# Nanobody variants against a DUF2191 domain-containing protein

The target is a DUF2191 domain-containing protein from Bdellovibrionota.

Target sequence: MQDHIPPQPANSFRITLDLMRAERRLDAILLQAIKAQSENLTLREISRTAFKELFASGKIQIKGQNATPSSGLARGITYVDILGFKQK

Starting nanobody, numbered sequentially along its chain: EVQLVESGGRLVRTGGSLRLSCAASGFTVSDYRMGWFRQAPGKEREVVAIISALIGTTWHADSVKGRFTISRDNAKNTVYLQMNSLKPEDTAVYYCAAWRLYYPHSGTPDYWGQGTQVTVSS

Structure prediction before any mutation:
């Protein structure tokens, strides 16, 4: 069924992080992925200040829970939901 | 209409080098996890190298680490496998493959090329 994909919140943009190794900082990896995707161009142009505010206001979630900039990431697939942006 | 087309396979001598290309159409290579697999006669197909979607981090099987390098050129929508220090055991049909990340992920690639033969002679 859909057991390996968490439900995506309404009014969110999902970035699928595909990692060949574990990483120590979600913020660095996530910003890199935001700049690399072309599905939501408004998000791609986000300023560093606005990006930090997404974390501070709880707009960045993994499996429905708020993530922090220093969250570690395991090797493999992680779905990161960014609230307040549209999935195309 | 998704299509992956490998090229560059040929006969080379032990110690030689070869670069394989995988031209993609119908999708953007940087949006997909891409990889190279190989299948030697009488053996199961095995993964050789993977490049991740978007950020482009890579993984190489232990048997080729240090000798093979996967890379991609987003402008040409092409993935490469640079193969150095070739050995007879590298003889195989090499396949380009892609996984969709926005669909239930089974660990098996969703798209495959038709393969290109690499033969390494003594």
């Amino acid at each position: 069924m859909q057991d390996h994909i968490p439900p995506q919140p309404a009014n969110s943009f999902r970035i699928t992080l595909d990692l060949m190794r574990a990483e120590r900082r979600l913020d660095a990896i996530l910003l890199q992925a935001i700049k690399a995707q072309s599905e939501n161009l408004t998000l791609r142009e986000i300023s560093r200040t606005a990006f930090k505010e997404l974390f501070a206001s709880g707009k960045i979630q993994i499996k429905g829970q708020n993530a922090t900039p220093s969250s570690g990431l395991a090797r493999g697939i992680t779905y990161v939901d960014i609230l307040g942006f549209k999935q195309k | 209409e998704v299509q992956l087309v490998e090229s560059g396979g040929r006969l080379v001598r032990t110690g030689g080098s070869l670069r394989l290309s995988c031209a993609a159409s119908g999708f953007t290579v940087s949006d997909y996890r891409m990889g190279w697999f190989r299948q030697a006669p009488g053996k199961e197909r095995e993964v050789v190298a993977i490049i991740s979607a978007l950020i482009g981090t890579t993984w190489h099987a232990d048997s080729v680490k240090g000798r093979f390098t996967i890379s991609r050129d987003n402008a040409k929508n092409t993935v490469y496998l640079q193969m150095n220090s070739l050995k007879p055991e590298d003889t195989a049909v090499y396949y380009c493959a892609a996984w969709r990340l926005y669909y239930p992920h089974s660990g098996t690639p969703d798209y495959w090329g038709q393969g290109t033969q690499v033969t390494v002679s003594s």

All structures and changes in binding described here are computer predictions, not laboratory measurements.

## Around the target's D18 and M20

The first mutant combines R33N in CDR1, S52D in CDR2 and H105V in CDR3. In the starting design, our initial reference, binder R33 forms a salt bridge with target D18. Binder S52 hydrogen-bonds to the D18 backbone and lies against target M20, while H105 has no consistent partner. Predicted affinity decreases, and the mutant cannot be placed reliably on the target. Removing a positive charge and adding a negative one beside an aspartate is a plausible cause, though no substitution is tested alone.

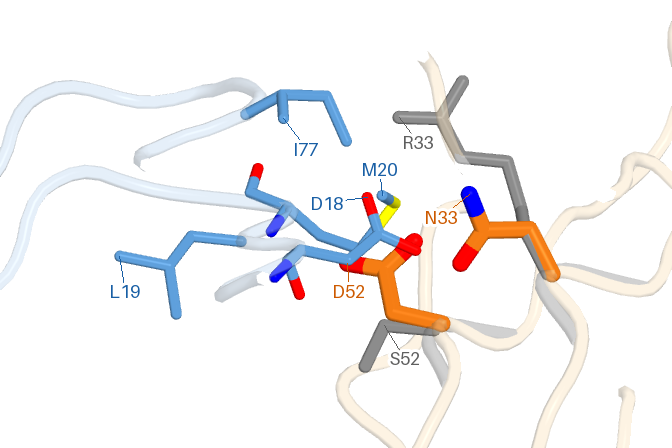
S52D and R33N laid onto the reference pose near target D18 and M20, with old side chains gray, new ones orange and target residues blue. Dashes in these pictures mark polar contacts in a single prediction; the text follows the consensus of the predictions, so the two can differ.

I55V shortens a CDR2 side chain that rests on A33 in a target helix. Predicted affinity is essentially unchanged, so the reference keeps isoleucine. The valine touches target Q32 and A33, and binder T57 picks up target R21. In this background, the missing methyl group seems dispensable.

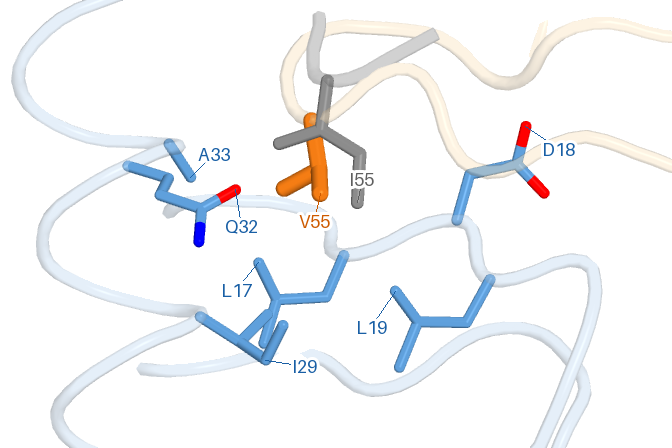
I55V beside target I29, Q32 and A33.

Next come S52K, A53N and I55Y together. Binder S52 and the backbone of A53 both hydrogen-bond to target D18, and I55 leans on target A33. The result is a decrease in predicted affinity. No dependable binding arrangement emerges. All three replacements are larger, so crowding is a reasonable guess.

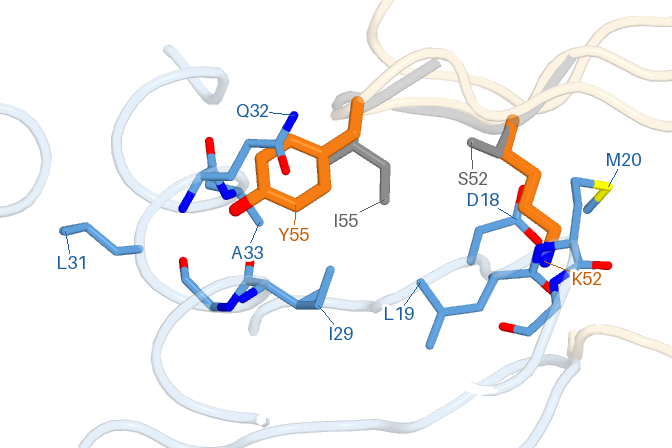
I55Y and S52K laid onto the reference pose, near target D18, M20, I29 and A33.

T58W and W59V shift a tryptophan one place along CDR2. Originally, W59 lies against target M20 and T58 only grazes it. Predicted affinity decreases. The mutant's position on the target is uncertain, but valine probably cannot cover a methionine as a broad indole ring does, and the relocated tryptophan may be poorly placed to take over.

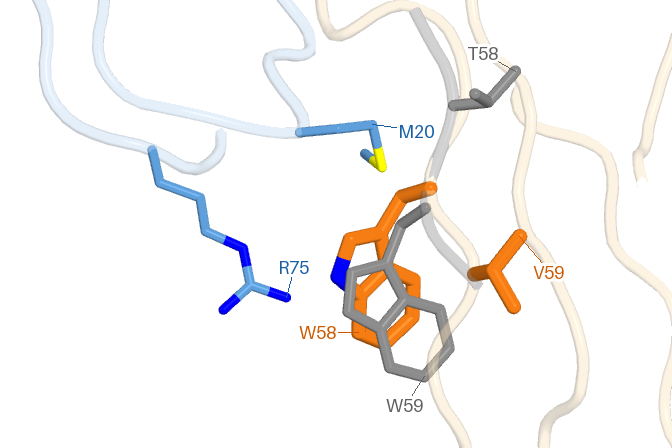
T58W and W59V laid onto the reference pose, with target M20 and R75.

T57I alters another binder residue that touches target M20. This single substitution decreases predicted affinity, leaving the starting design as the reference. With no trustworthy pose to inspect, we can only infer that the site dislikes the added bulk, the loss of the hydroxyl, or both.

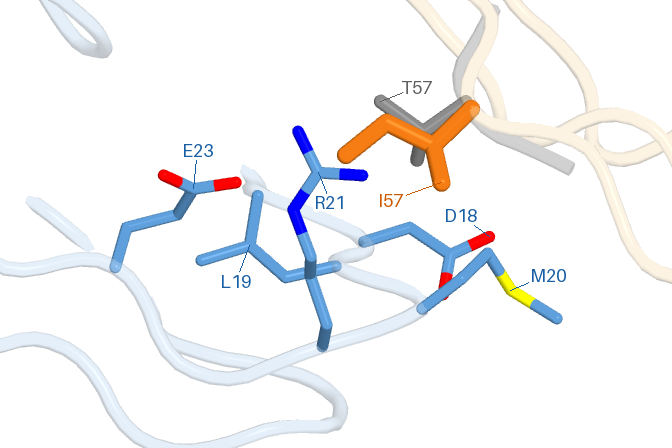
T57I near target L19, M20 and R21.

## CDR2 between the target's helix and strand

L54I is paired with Y102R. Binder L54 sits against target A36 and Q37, at the end of the helix, while Y102 in CDR3 brushes target T16 and E39. Predicted affinity increases, and this mutant becomes the reference. I54 now touches target A33 and A36, and R102 has no settled contact. Nearby, binder I55 gains target L19 and I29, and T57 gains target R21. CDR2 may be seating more snugly, but the two substitutions' contributions cannot be separated.

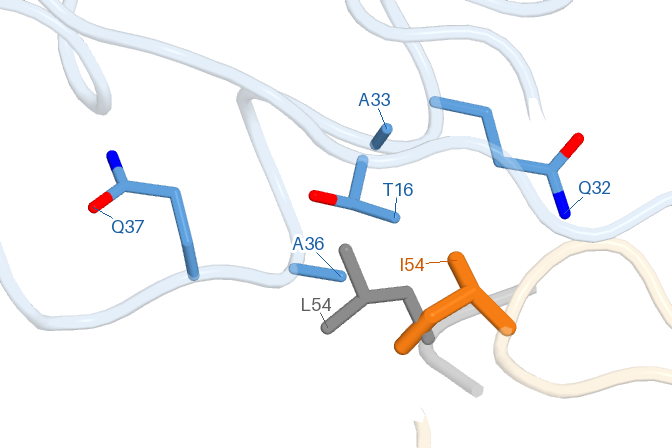
L54I beside target A33, A36 and Q37.

The next mutant carries T57S, W99A and S106I. In the new reference, T57 hydrogen-bonds to the backbone of target M20 and touches both M20 and R21; neither CDR3 residue engages the target consistently. Predicted affinity decreases. S57 preserves the hydrogen bond and lies against target L19 and M20, A99 has no regular partner, and I106 skims target Q2 and I77. Binder R33 loses its contact with M20. Perhaps the CDR3 substitutions disturb the loop's shape, but the contacts do not identify a culprit.

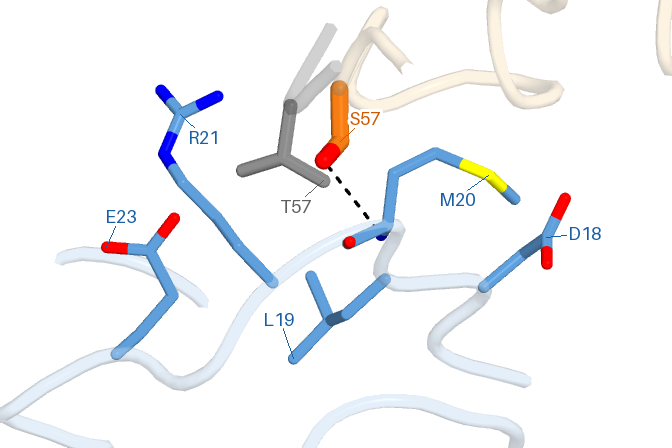
T57S with target L19, M20 and R21.

I54R and T57Y replace the isoleucine lying on target A33 and A36 and the threonine bonded to the target's M20 backbone. Here predicted affinity decreases sharply, and no reliable pose is found. A charge facing two alanines could be costly, as could an aromatic ring so close to the target backbone.

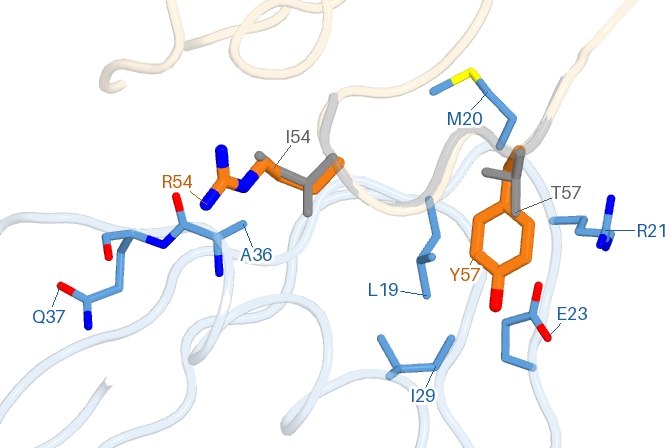
T57Y and I54R laid onto the reference pose, near target M20, R21, A36 and Q37.

S30I, S52G and T57S are tried together. Binder S30 has no regular partner, S52 hydrogen-bonds to the backbone of target D18, and T57 does the same with target M20. Predicted affinity increases, and all three enter the reference. I30 reaches target A36, G52 gives up its hydrogen bond and only grazes D18 and M20, and S57 keeps its bond while touching target L19 and M20. Binder R102 also forms a salt bridge with target E39. The added nonpolar contact, the charge pair or a less crowded CDR2 could each help. T57S has now appeared in both a losing and a winning mutant, so its own effect is unresolved.

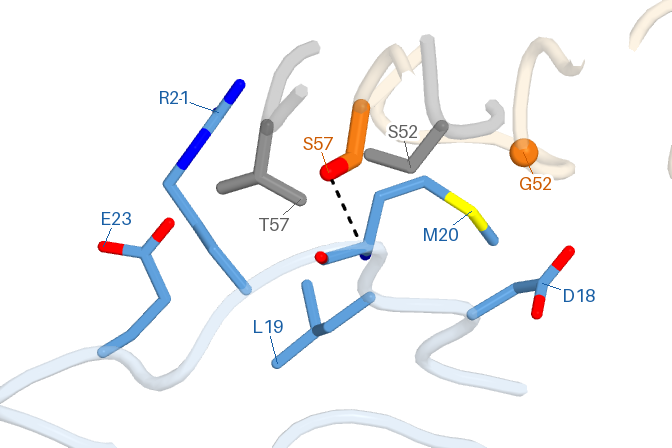
T57S and S52G along target D18, L19, M20 and R21.

I54L returns leucine to a position where the reference's isoleucine now touches only target A33. An increase in predicted affinity makes this the new reference. Leucine holds on to A33 and also reaches target Q37, probably because it branches farther from the backbone. This suggests that the earlier gain from L54I with Y102R need not have come from isoleucine, although the background has since changed.

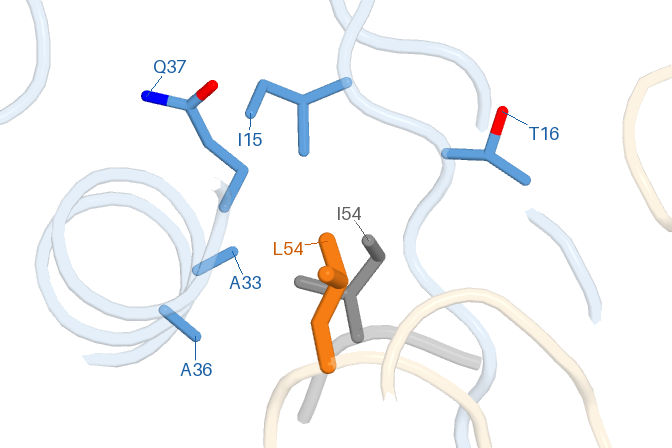
I54L against target A33, A36 and Q37.

## Nonpolar contacts and charge pairs across the loops

I55S and R102N change two different contacts. Binder I55 nestles among target L19, I29, Q32 and A33, and R102 pairs with target E39. There is a large decrease in predicted affinity. S55 makes only glancing contact with target D18, L19 and Q32, while N102 loses the salt bridge and brushes target I5. Serine is probably too small and polar for this mostly nonpolar patch, and the lost charge pair may add to the cost.

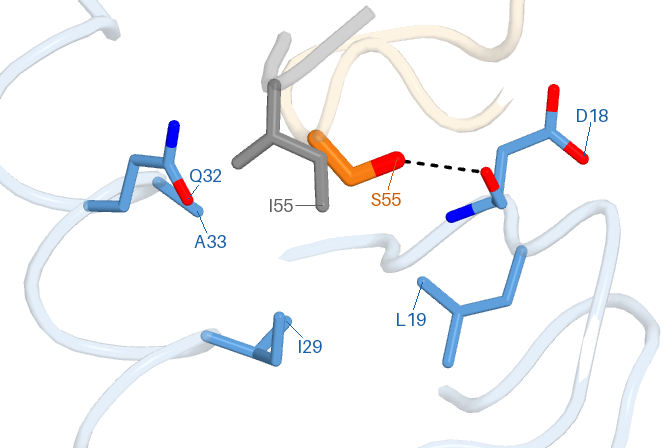
I55S among target L19, I29, Q32 and A33.

R33E and L101I both concern target D18. Binder R33 makes the salt bridge to it and also touches target M20, while L101 rests against the aspartate. Predicted affinity decreases steeply, and the complex cannot be modelled with confidence. Repulsion between E33 and D18 is the natural suspect, though the reshaped side chain at binder position 101 may contribute.

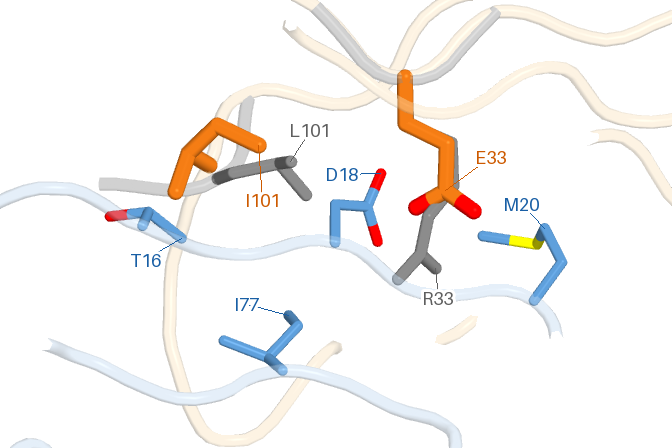
L101I and R33E laid onto the reference pose, around target T16, D18 and M20.

Another mutant combines I50A, L54I and I55V. Binder I50 touches target M20, L54 spans target A33 and Q37, and I55 fills the patch between target L19 and the helix. Predicted affinity decreases greatly. A50 scarcely reaches M20, and I54 and V55 each retain only A33. A new backbone hydrogen bond from binder T58 to target R21 does not make up the difference. Several modest losses of packing seem to accumulate, even though every side chain stays nonpolar.

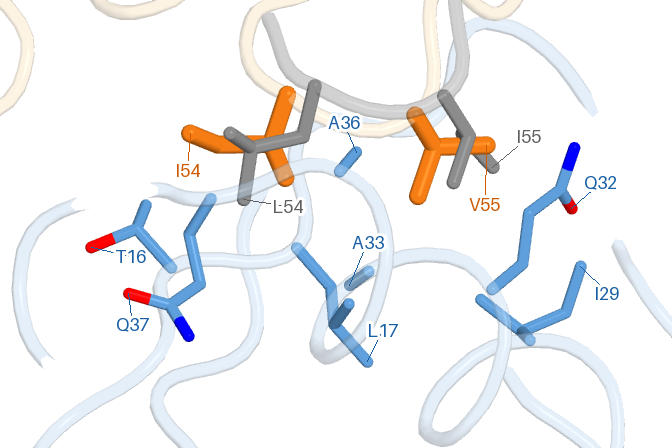
I55V and L54I facing target I29, Q32, A33 and Q37.

L54M comes with P104L. The leucine contacts target A33 and Q37, and the CDR3 proline lies on target D3 and I5. For this pair, predicted affinity decreases. M54 keeps only Q37, and L104 finds no lasting contact. Either loss could matter, and removing proline may also loosen the loop.

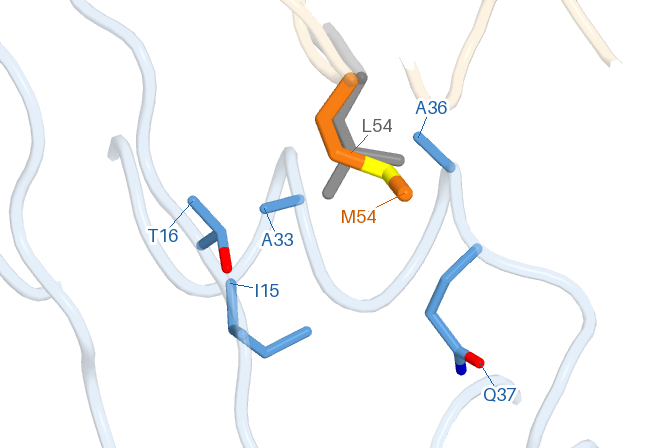
L54M near target A33, A36 and Q37.

I55L, R102Y and Y103L follow. Binder I55 contacts target L19, I29, Q32 and A33, R102 bridges to target E39, and Y103 skims target I5. Predicted affinity holds about level, and the reference stays. L55 retains Q32 and A33, Y102 and L103 only graze I5, and binder I30 loses target A36. These thinner contacts do not explain the level result, but they suggest that the E39 salt bridge is not essential.

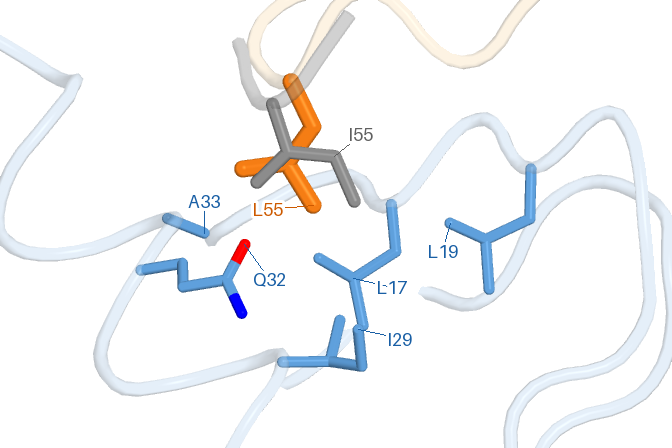
I55L beside target L19, I29, Q32 and A33.

I30L, T58S and P104V put a substitution in each CDR. Binder I30 rests on target A36, T58 lightly touches target M20 and R21, and P104 meets target D3 and I5. Little changes in predicted affinity, and none is carried forward. L30 barely reaches A36, S58 behaves like threonine, and V104 settles against target I77. That new contact may offset the losses, or these positions may simply be tolerant.

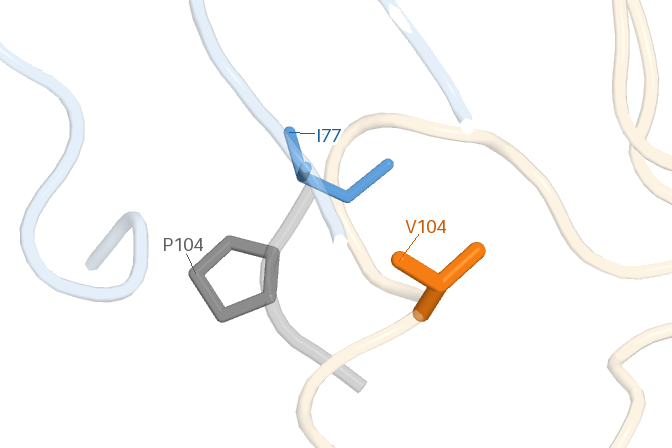
P104V near target I77, with the reference binder laid onto the mutant's pose.

## The side chain and backbone of target M20

I50F puts an aromatic ring in place of an isoleucine that lies against target M20. Predicted affinity decreases. Phenylalanine still touches M20, so the contacts alone offer no explanation; the ring may fit less comfortably among the binder residues surrounding the methionine.

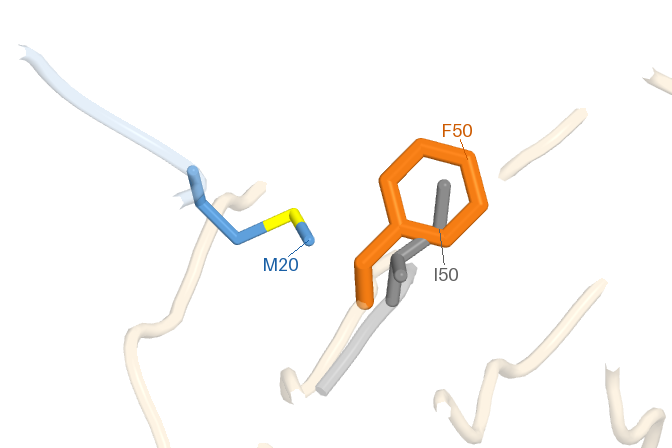
I50F next to target M20.

S57V and R102Q replace the serine that touches target L19 and bonds to the M20 backbone, and the arginine paired with target E39. Predicted affinity decreases markedly. V57 still contacts M20 but loses L19 and the hydrogen bond, and Q102 merely brushes target I5. Because an earlier mutant gave up the salt bridge with little net effect, suspicion falls more on valine's missing hydroxyl, although this pair does not isolate it.

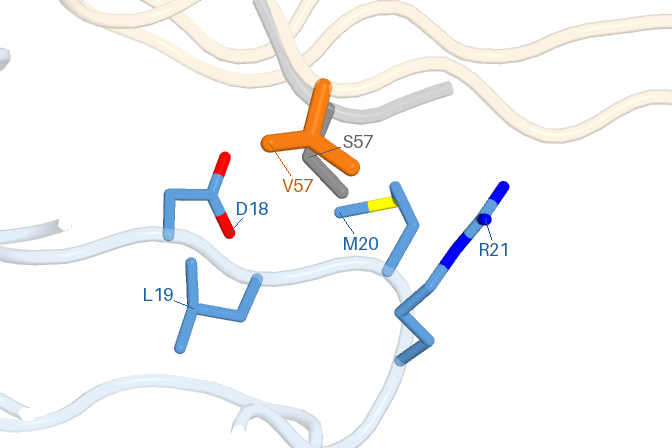
S57V alongside target L19, M20 and R21.

S57R changes that same serine alone, with its contacts to target L19 and M20. Predicted affinity decreases by a wide margin. Arginine touches M20 and forms a salt bridge with target E23, but it loses the backbone hydrogen bond and brings its positive charge close to target R21. The new charge pair apparently cannot repay those costs, consistent with a site that prefers a small hydroxyl-bearing residue.

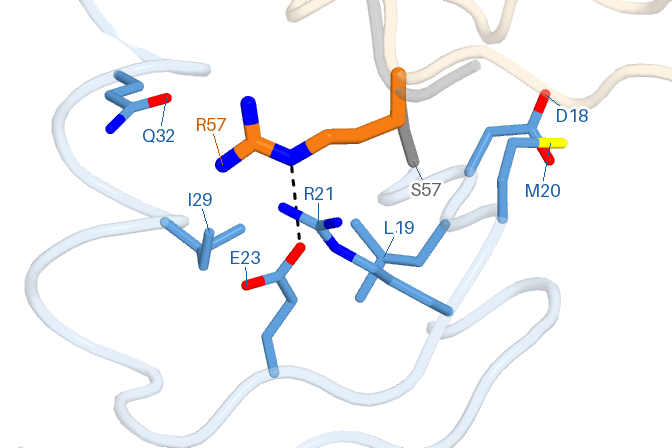
S57R among target L19, M20, R21 and E23.

## The whole interface

The best design is the reference established by I54L. Relative to the start it carries S30I, S52G, T57S and Y102R, with the original leucine at position 54. Its predicted affinity is far higher than the starting design's, and its interface is modelled with moderate confidence.

Final sequence: EVQLVESGGRLVRTGGSLRLSCAASGFTVIDYRMGWFRQAPGKEREVVAIIGALIGSTWHADSVKGRFTISRDNAKNTVYLQMNSLKPEDTAVYYCAAWRLRYPHSGTPDYWGQGTQVTVSS

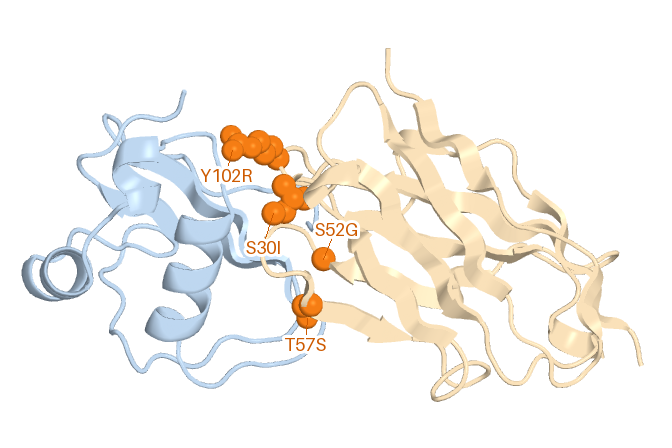
The final complex, with the target pale blue, the binder pale orange and side chains that differ from the start as orange spheres.

The predictions favor a binder built around target D18 and M20. At D18, that means a positive R33, a nonpolar L101 and a backbone hydrogen bond from A53. Around M20, they favor the binder's aliphatic I50 and aromatic W59, a small residue at 52, and serine or threonine at 57 to bond with the target backbone.

Along the target helix, medium-sized aliphatic side chains fare best: leucine at binder position 54, and isoleucine at 55, where valine or leucine is tolerated in some backgrounds. Binder I30, R102 and P104 add contacts that appear more negotiable.

The predictions argue against phenylalanine at binder position 50 and against bulky or purely nonpolar residues at 57. On the less direct evidence of combined substitutions, they also disfavor removing or reversing the charge at 33, placing a charge at 52 or 54, making 55 small and polar, and trimming the side chains that cover target M20.